Scientist: The target is a bacterial carrier domain-containing protein.

Target sequence: MSLNKKAIEAAIKARIVEIAAETGDDASELGVDEIIPATGLIDSTGLLELIAWYEKTYQIPLAQEEINIDNLGSLARMAEFVLRKKGLL

Starting binder sequence: NEELRKVFRIVEEARKKFLERVKEKSPGMSKRERREFVREEKHKMLVEIIRELIENGLEPYIPLVLQ

The predicted pose of the binder on its target:
Amino acid sequence: MSLNKKAIEAAIKARIVEIAAETGDDASELGVDEIIPATGLIDSTGLLELIAWYEKTYQIPLAQEEINIDNLGSLARMAEFVLRKKGLL
Amino acid sequence: NEELRKVFRIVEEARKKFLERVKEKSPGMSKRERREFVREEKHKMLVEIIRELIENGLEPYIPLVLQ
Repeated sequence: MSLNKKAIEAAIKARIVEIAAETGDDASELGVDEIIPATGLIDSTGLLELIAWYEKTYQIPLAQEEINIDNLGSLARMAEFVLRKKGLL
Repeated sequence: NEELRKVFRIVEEARKKFLERVKEKSPGMSKRERREFVREEKHKMLVEIIRELIENGLEPYIPLVLQ
């Protein structure tokens, strides 16, 4: 099984699309480099739900200080962060 | 971090209740009425989360929820 950046980005996007749809928003056109909180597609509690799912899914224990825009602010950054935490970058 | 995971659980539980209330009480609303109801219920959810964080000694995590 290989974890690769594009597959991780797609999985995260699929989850964002689900979360956004719960409150009537359409995240289907979210680009990999867009800053997710700046899009208005999901709110702070939705972002925390996403991050909780992400920690569990990729088995990467997070510290509070790691939850920031530089590490997790876009699909590309979140995918890259997973790969770094797992020693694959 | 055990504390961060407790924060995640509090948020998840509150969001679950919020979505259930929207599903339960929004049938028959116009699009405009539903949007306003969802907005109001989101605010109530946020207050509930903050209250639960305080009750559990998790005040340092409040900024995370407010972002």

Colleague: Every structure and binding outcome here is predicted, not measured.

Scientist: How would you tag the R5M/R15S mutant against the starting binder: better, worse or tie?

Colleague: Far worse, by prediction, so the starting binder remains the incumbent. Its R5 forms a salt bridge with target E55, while its R15 bridges target E22, D43 and E49 and hydrogen-bonds to T45. The mutant can't be placed reliably on the target. Losing positive charges opposite an acidic surface is a plausible cause, though neither substitution can be singled out.

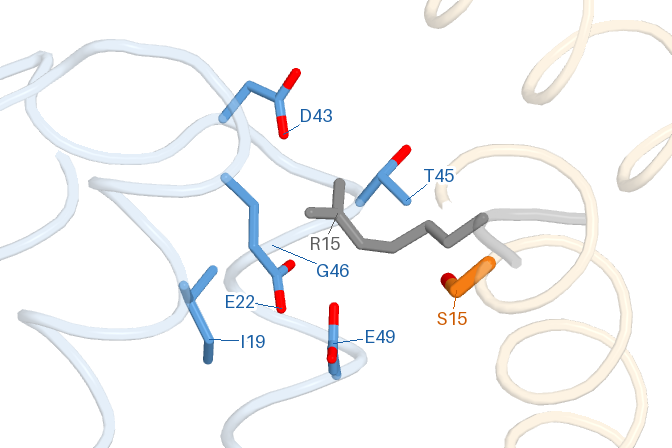
R15S is shown with the old side chain in gray, the new one in orange, and target I19, E22, D43, T45, G46 and E49 in blue. Only one of the repeated predictions is pictured each time, with dashes for its possible hydrogen bonds; the discussion ignores those that don't recur across predictions.

Scientist: What's F18W/L19V likely to do to binding?

Colleague: It's predicted to enhance it, and both substitutions carry forward. In the binder's first helix, position 18 rests against target T23 and position 19 against target E22, before and after. Tryptophan offers a broader ring and valine a shorter branch, but the unchanged partners don't explain the gain.

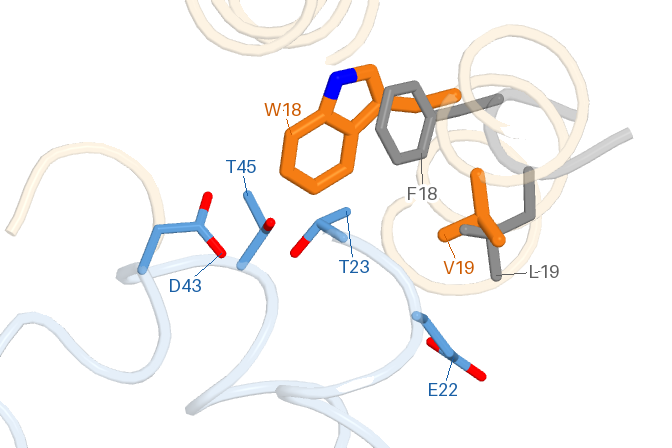
F18W/L19V is shown with target E22, T23, D43 and T45.

Scientist: Were the binder to carry F8Y, how would it fare?

Colleague: Likely on par with the incumbent, so F8 stays. Either ring, projecting from the first helix, lies against target I51 and A52. Tyrosine also touches and hydrogen-bonds to target E55, which may only repay the cost of taking its hydroxyl out of water.

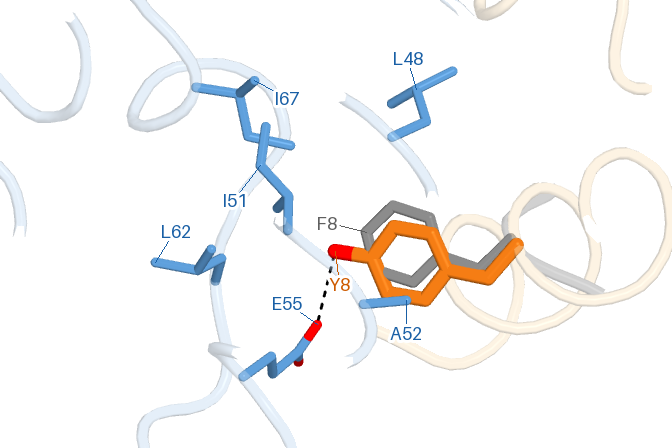
F8Y is shown with target L48, I51, A52, E55, L62 and I67.

Scientist: Any binding benefit from V11L?

Colleague: None. It's predicted to be a major liability, and V11 stays. That first-helix valine nestles against target T45 and L48. Leucine keeps only L48, and binder F8 loses target I51. I infer a tight space where a longer side chain disturbs the neighboring fit.

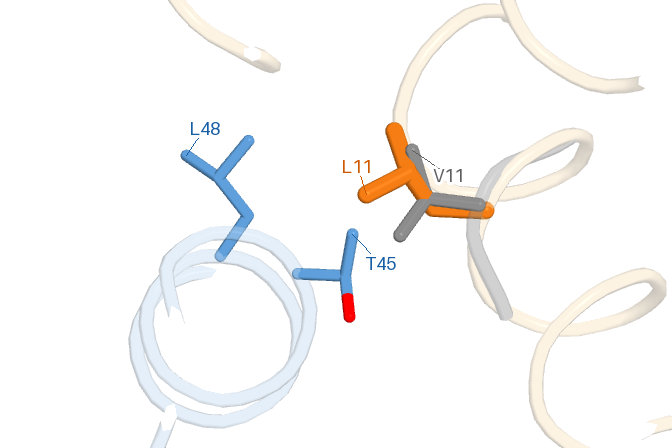
V11L is shown with target T45 and L48.

Scientist: Should I prioritize V38L/V65S when choosing binders to make?

Colleague: No, predicted binding falls sharply. In the incumbent, second-helix V38 only grazes target T23. Third-helix V65 leans on target L48 and has a backbone hydrogen bond with target S44. Serine would offer less nonpolar surface to L48, but the mutant's placement is uncertain and V38L could contribute too.

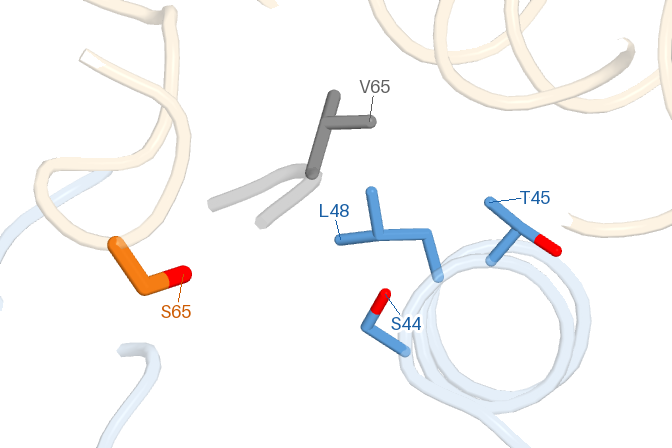
V65S is overlaid on the earlier design's pose, with target S44, T45 and L48.

Scientist: Better, worse or tie for K42R?

Colleague: Better in the prediction, making it the new incumbent. The second-helix lysine rests against target D43. Arginine keeps that contact and adds a salt bridge to D43 and a hydrogen bond to target S44, while binder W18 now reaches D43 too. Arginine's broad, charged tip may help by engaging adjacent residues together.

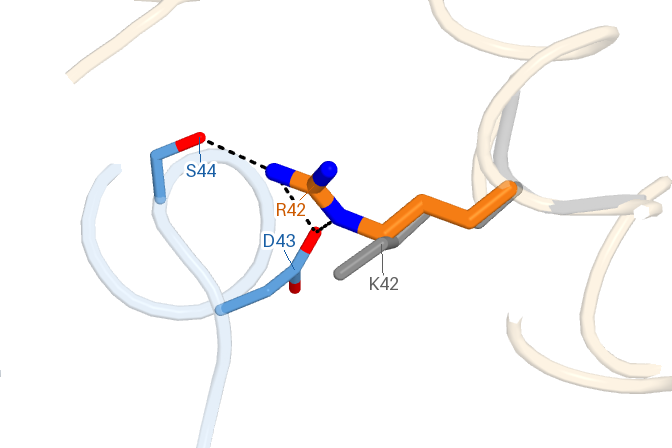
K42R is shown with target D43 and S44.

Scientist: What would you expect R15H/R34Y/P60R to do to binding?

Colleague: It's expected to diminish it greatly, so the incumbent holds. Binder H15 hydrogen-bonds to target E22 and E49 but lacks arginine's salt bridges. Second-helix position 34 shifts its hydrogen bond from the backbone of target T23 to that of E22, and third-helix position 60 loses its backbone hydrogen bond with target Q64. Other contacts come and go, including a new salt bridge from binder E12 to target K56. I suspect the loss of R15, but this mutant doesn't isolate it.

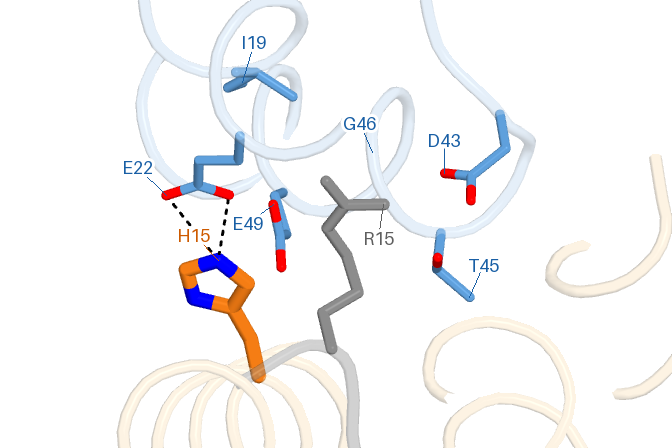
R15H is shown with target I19, E22, D43, T45, G46 and E49.

Scientist: With binder R42 in place, how would F8Y fare?

Colleague: Likely level with the incumbent, which keeps F8. Tyrosine again adds a hydrogen bond to target E55, while binder L4 loses touch with target L62. An extra hydrogen bond needn't mean a net gain.

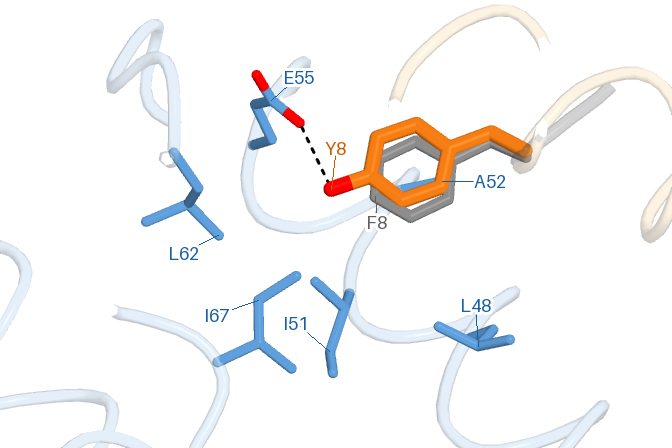
F8Y is shown among target L48, I51, A52, E55, L62 and I67.

Scientist: Does binding benefit from V11L/R15N/V65Q?

Colleague: No, it's a severe predicted liability and is dropped. No dependable complex emerges, so I can only reason from the old contacts. Leucine already fared poorly at binder position 11, asparagine lacks the reach and charge that R15 brings to the target's acids, and glutamine makes position 65 polar beside target S44. Any of these could matter.

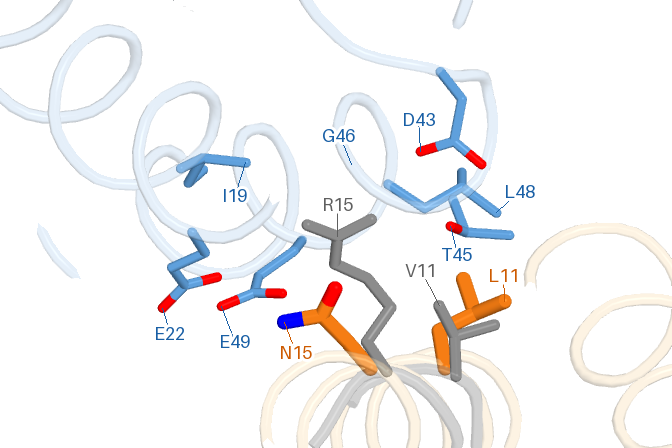
V11L/R15N is overlaid on the earlier design's pose, with target residues including E22, D43, T45, L48 and E49.

Scientist: Does F8Y/Q67N deserve priority?

Colleague: Not particularly. Predicted binding is about unchanged, and neither substitution is kept. Binder Y8 again bonds to target E55 as binder L4 loses target L62. At the binder's tail, either amide at position 67 merely brushes target S44, so shortening it probably matters little.

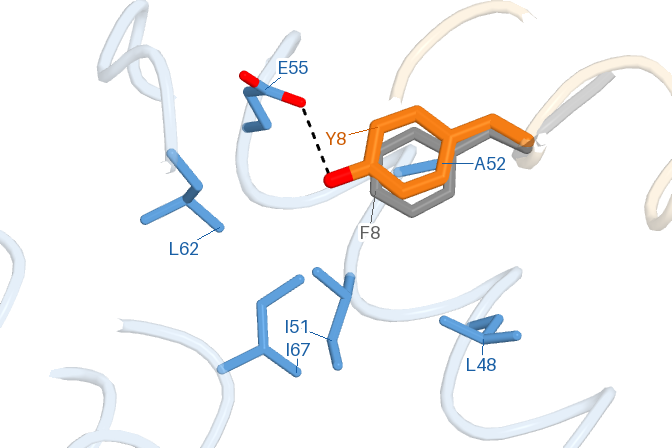
F8Y is shown beside target L48, I51, A52, E55, L62 and I67.

Scientist: Which tag goes on F8Y/R34I/L46D?

Colleague: Worse, by a wide predicted margin, so the incumbent stands. The mutant has no trustworthy bound arrangement. Isoleucine can't reproduce binder R34's side-chain hydrogen bond to the backbone of target T23. Binder L46 hardly meets target T45, but aspartate there might destabilize the second helix or repel the acidic target. Since F8Y alone is neutral, suspicion falls on the other two.

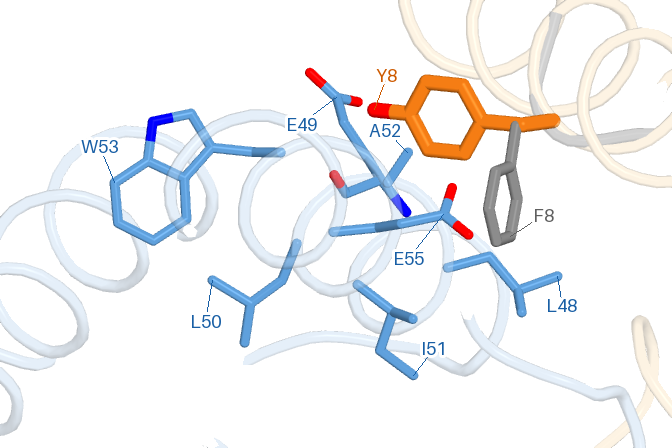
F8Y is overlaid on the earlier design's pose, with target residues including L48, I51, A52 and E55.

Scientist: How is V19K/R34D likely to affect binding?

Colleague: It's predicted to weaken it a great deal, and is set aside. Binder K19 keeps valine's contact with target E22 and gains salt bridges to E22 and E49. However, binder D34 loses the bond to target T23's backbone, W18 loses target D43, and R42 loses its hydrogen bond to target S44. The new salt bridges apparently can't offset that disruption, whichever substitution causes it.

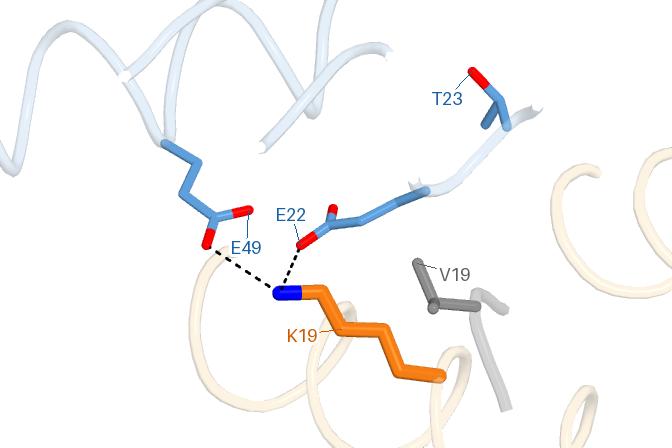
V19K is shown with target E22, T23 and E49.

Scientist: How would a binder carrying L4F/R42Q/I49N compare?

Colleague: Likely far worse than the incumbent, which stays. First-helix L4 sits against target L62 and I67, where phenylalanine might crowd. Glutamine removes the charge that binder R42 offers target D43. Asparagine replaces the nonpolar second-helix I49, which only skims target T45 but may support the fold. With the mutant's position unresolved, these remain guesses.

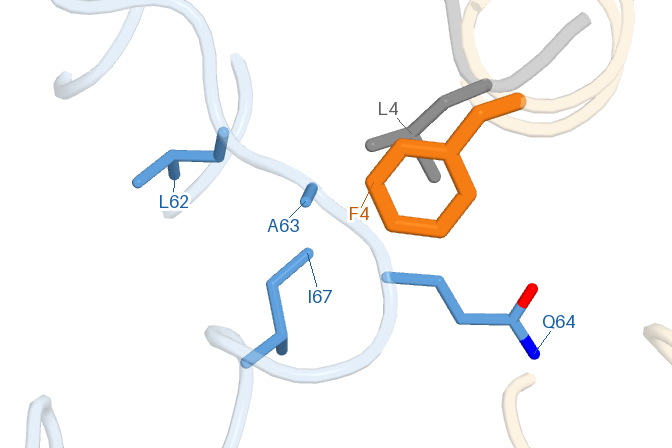
L4F is shown with target L62, A63, Q64 and I67.

Scientist: Anything to gain from R51E?

Colleague: No predicted benefit, no harm, so R51 remains. Neither side chain at this second-helix position makes lasting contact with the target, which probably explains why reversing the charge is tolerated.

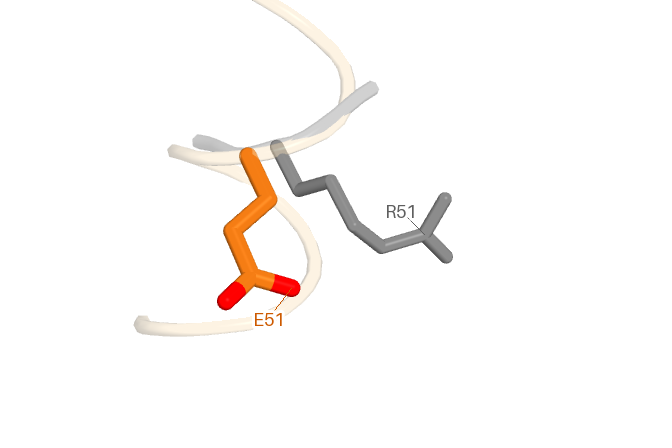
R51E is shown with no target residue close enough to draw.

Scientist: Should R5H/R42A/L66M move up my list?

Colleague: No particular reason. Expected binding is about the same, and the incumbent stays. Binder H5 trades the salt bridge to target E55 for a hydrogen bond and packing. Binder A42 gives up target D43 and S44, while tail position 66 still just grazes S44. Binder V65 regains target L48, but W18 loses target D43 and R34 loses its bond to target T23. The contacts don't readily explain a tie, though it suggests R42 is dispensable in this combination.

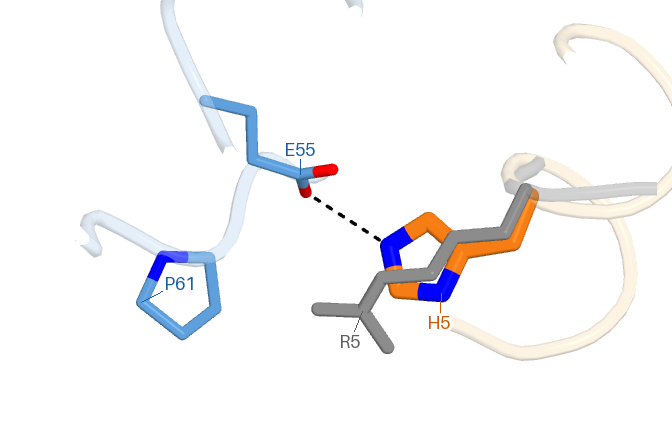
R5H is shown with target E55 and P61.

Scientist: And V22I: better, worse or tie?

Colleague: Better, as modelled, and it carries forward. The first-helix valine has no consistent target contact, whereas isoleucine lightly touches target E22 and T23. Its extra carbon may fill a gap at the interface's edge. Binder R34's bond to the T23 backbone disappears, so that bond seems optional.

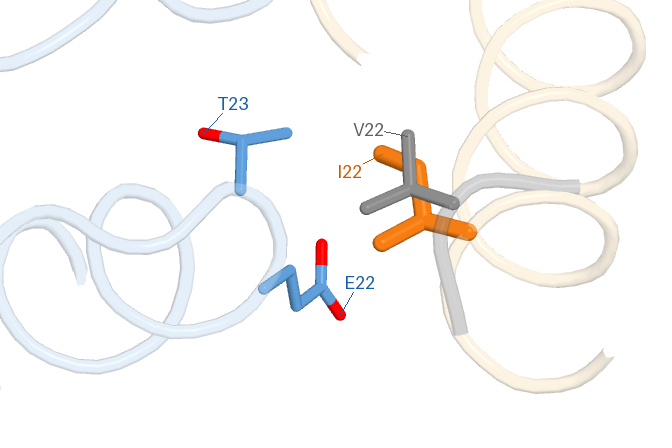
V22I is shown with target E22 and T23.

Scientist: What's the likely effect of E12I/L53F/P60S?

Colleague: It's predicted to enhance binding, and all three substitutions join the incumbent. First-helix E12 has no stable target partner, but I12 lies against target E49, adding packing and perhaps relieving repulsion between acids. Second-helix position 53 stays off the interface, and binder S60 keeps proline's backbone hydrogen bond with target Q64. Binder L64 loses target I67. E12I offers the clearest rationale, but its contribution isn't isolated.

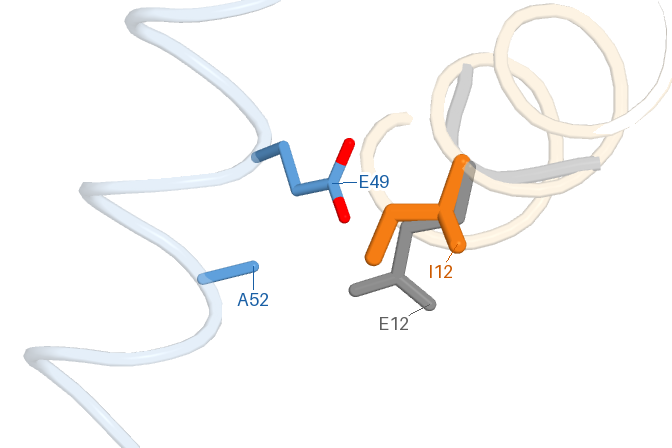
E12I is shown with target E49 and A52.

Scientist: Were the incumbent to carry R15H alone, how would it fare?

Colleague: Likely far worse, so R15 stays. Histidine touches target T45 and hydrogen-bonds to E49, but the salt bridges to target E22, D43 and E49 vanish, along with the T45 hydrogen bond and the packing against G46 and E49. A shorter, mostly neutral side chain apparently can't span this acidic cluster.

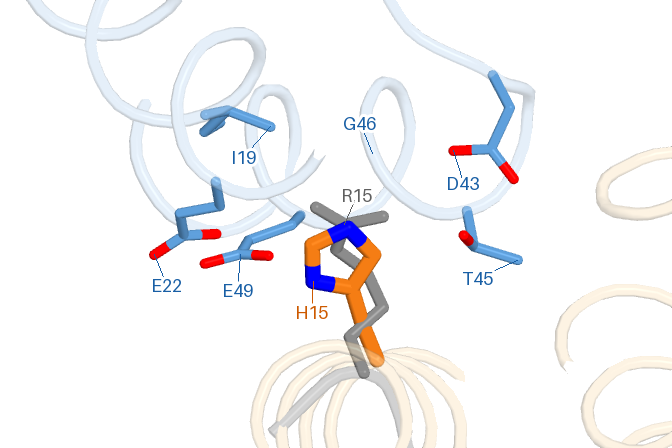
R15H is shown among target I19, E22, D43, T45, G46 and E49.

Scientist: Which design comes out best overall?

Colleague: The one carrying E12I/F18W/L19V/V22I/K42R/L53F/P60S. It is predicted to bind far better than the start, with a confidently modelled interface.

Final sequence: NEELRKVFRIVIEARKKWVERIKEKSPGMSKRERREFVREERHKMLVEIIREFIENGLESYIPLVLQ

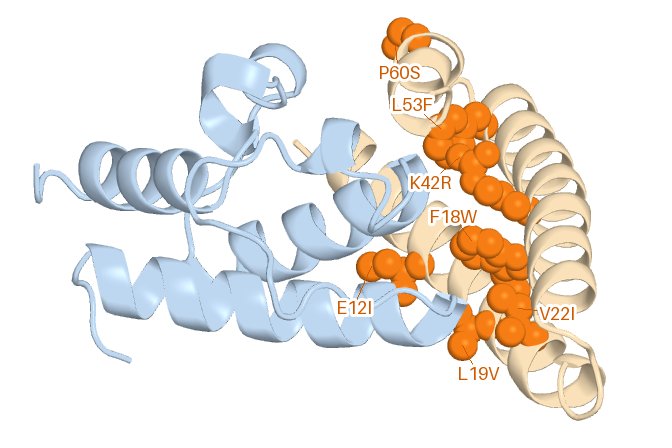
The final complex is shown with the target in pale blue, the binder in pale orange, and side chains that differ from the start as orange spheres.

Scientist: What does this target want from a binder?

Colleague: The predictions most clearly favor arginine at binder position 15, facing target E22, D43 and E49, and a compact valine at 11, against target T45 and L48. Position 8 accepts phenylalanine or tyrosine against target I51 and A52. Isoleucine beats valine at 22, and arginine beats lysine at 42, although alanine there ties in one combination. Binder W18/V19 and I12/F53/S60 are favored as groups.

The rest of the modelled interface pairs binder L4 with target L62 and I67, R5 with target E55, M45 with target T45, and the third helix with target S44, L48 and Q64.

The predictions argue against replacing R15 or enlarging V11 to leucine. More tentatively, since these changes only appear alongside others, they disfavor polar residues at binder positions 46, 49 and 65, and the V19K/R34D pair. Added hydrogen bonds or salt bridges are no guarantee of a predicted gain.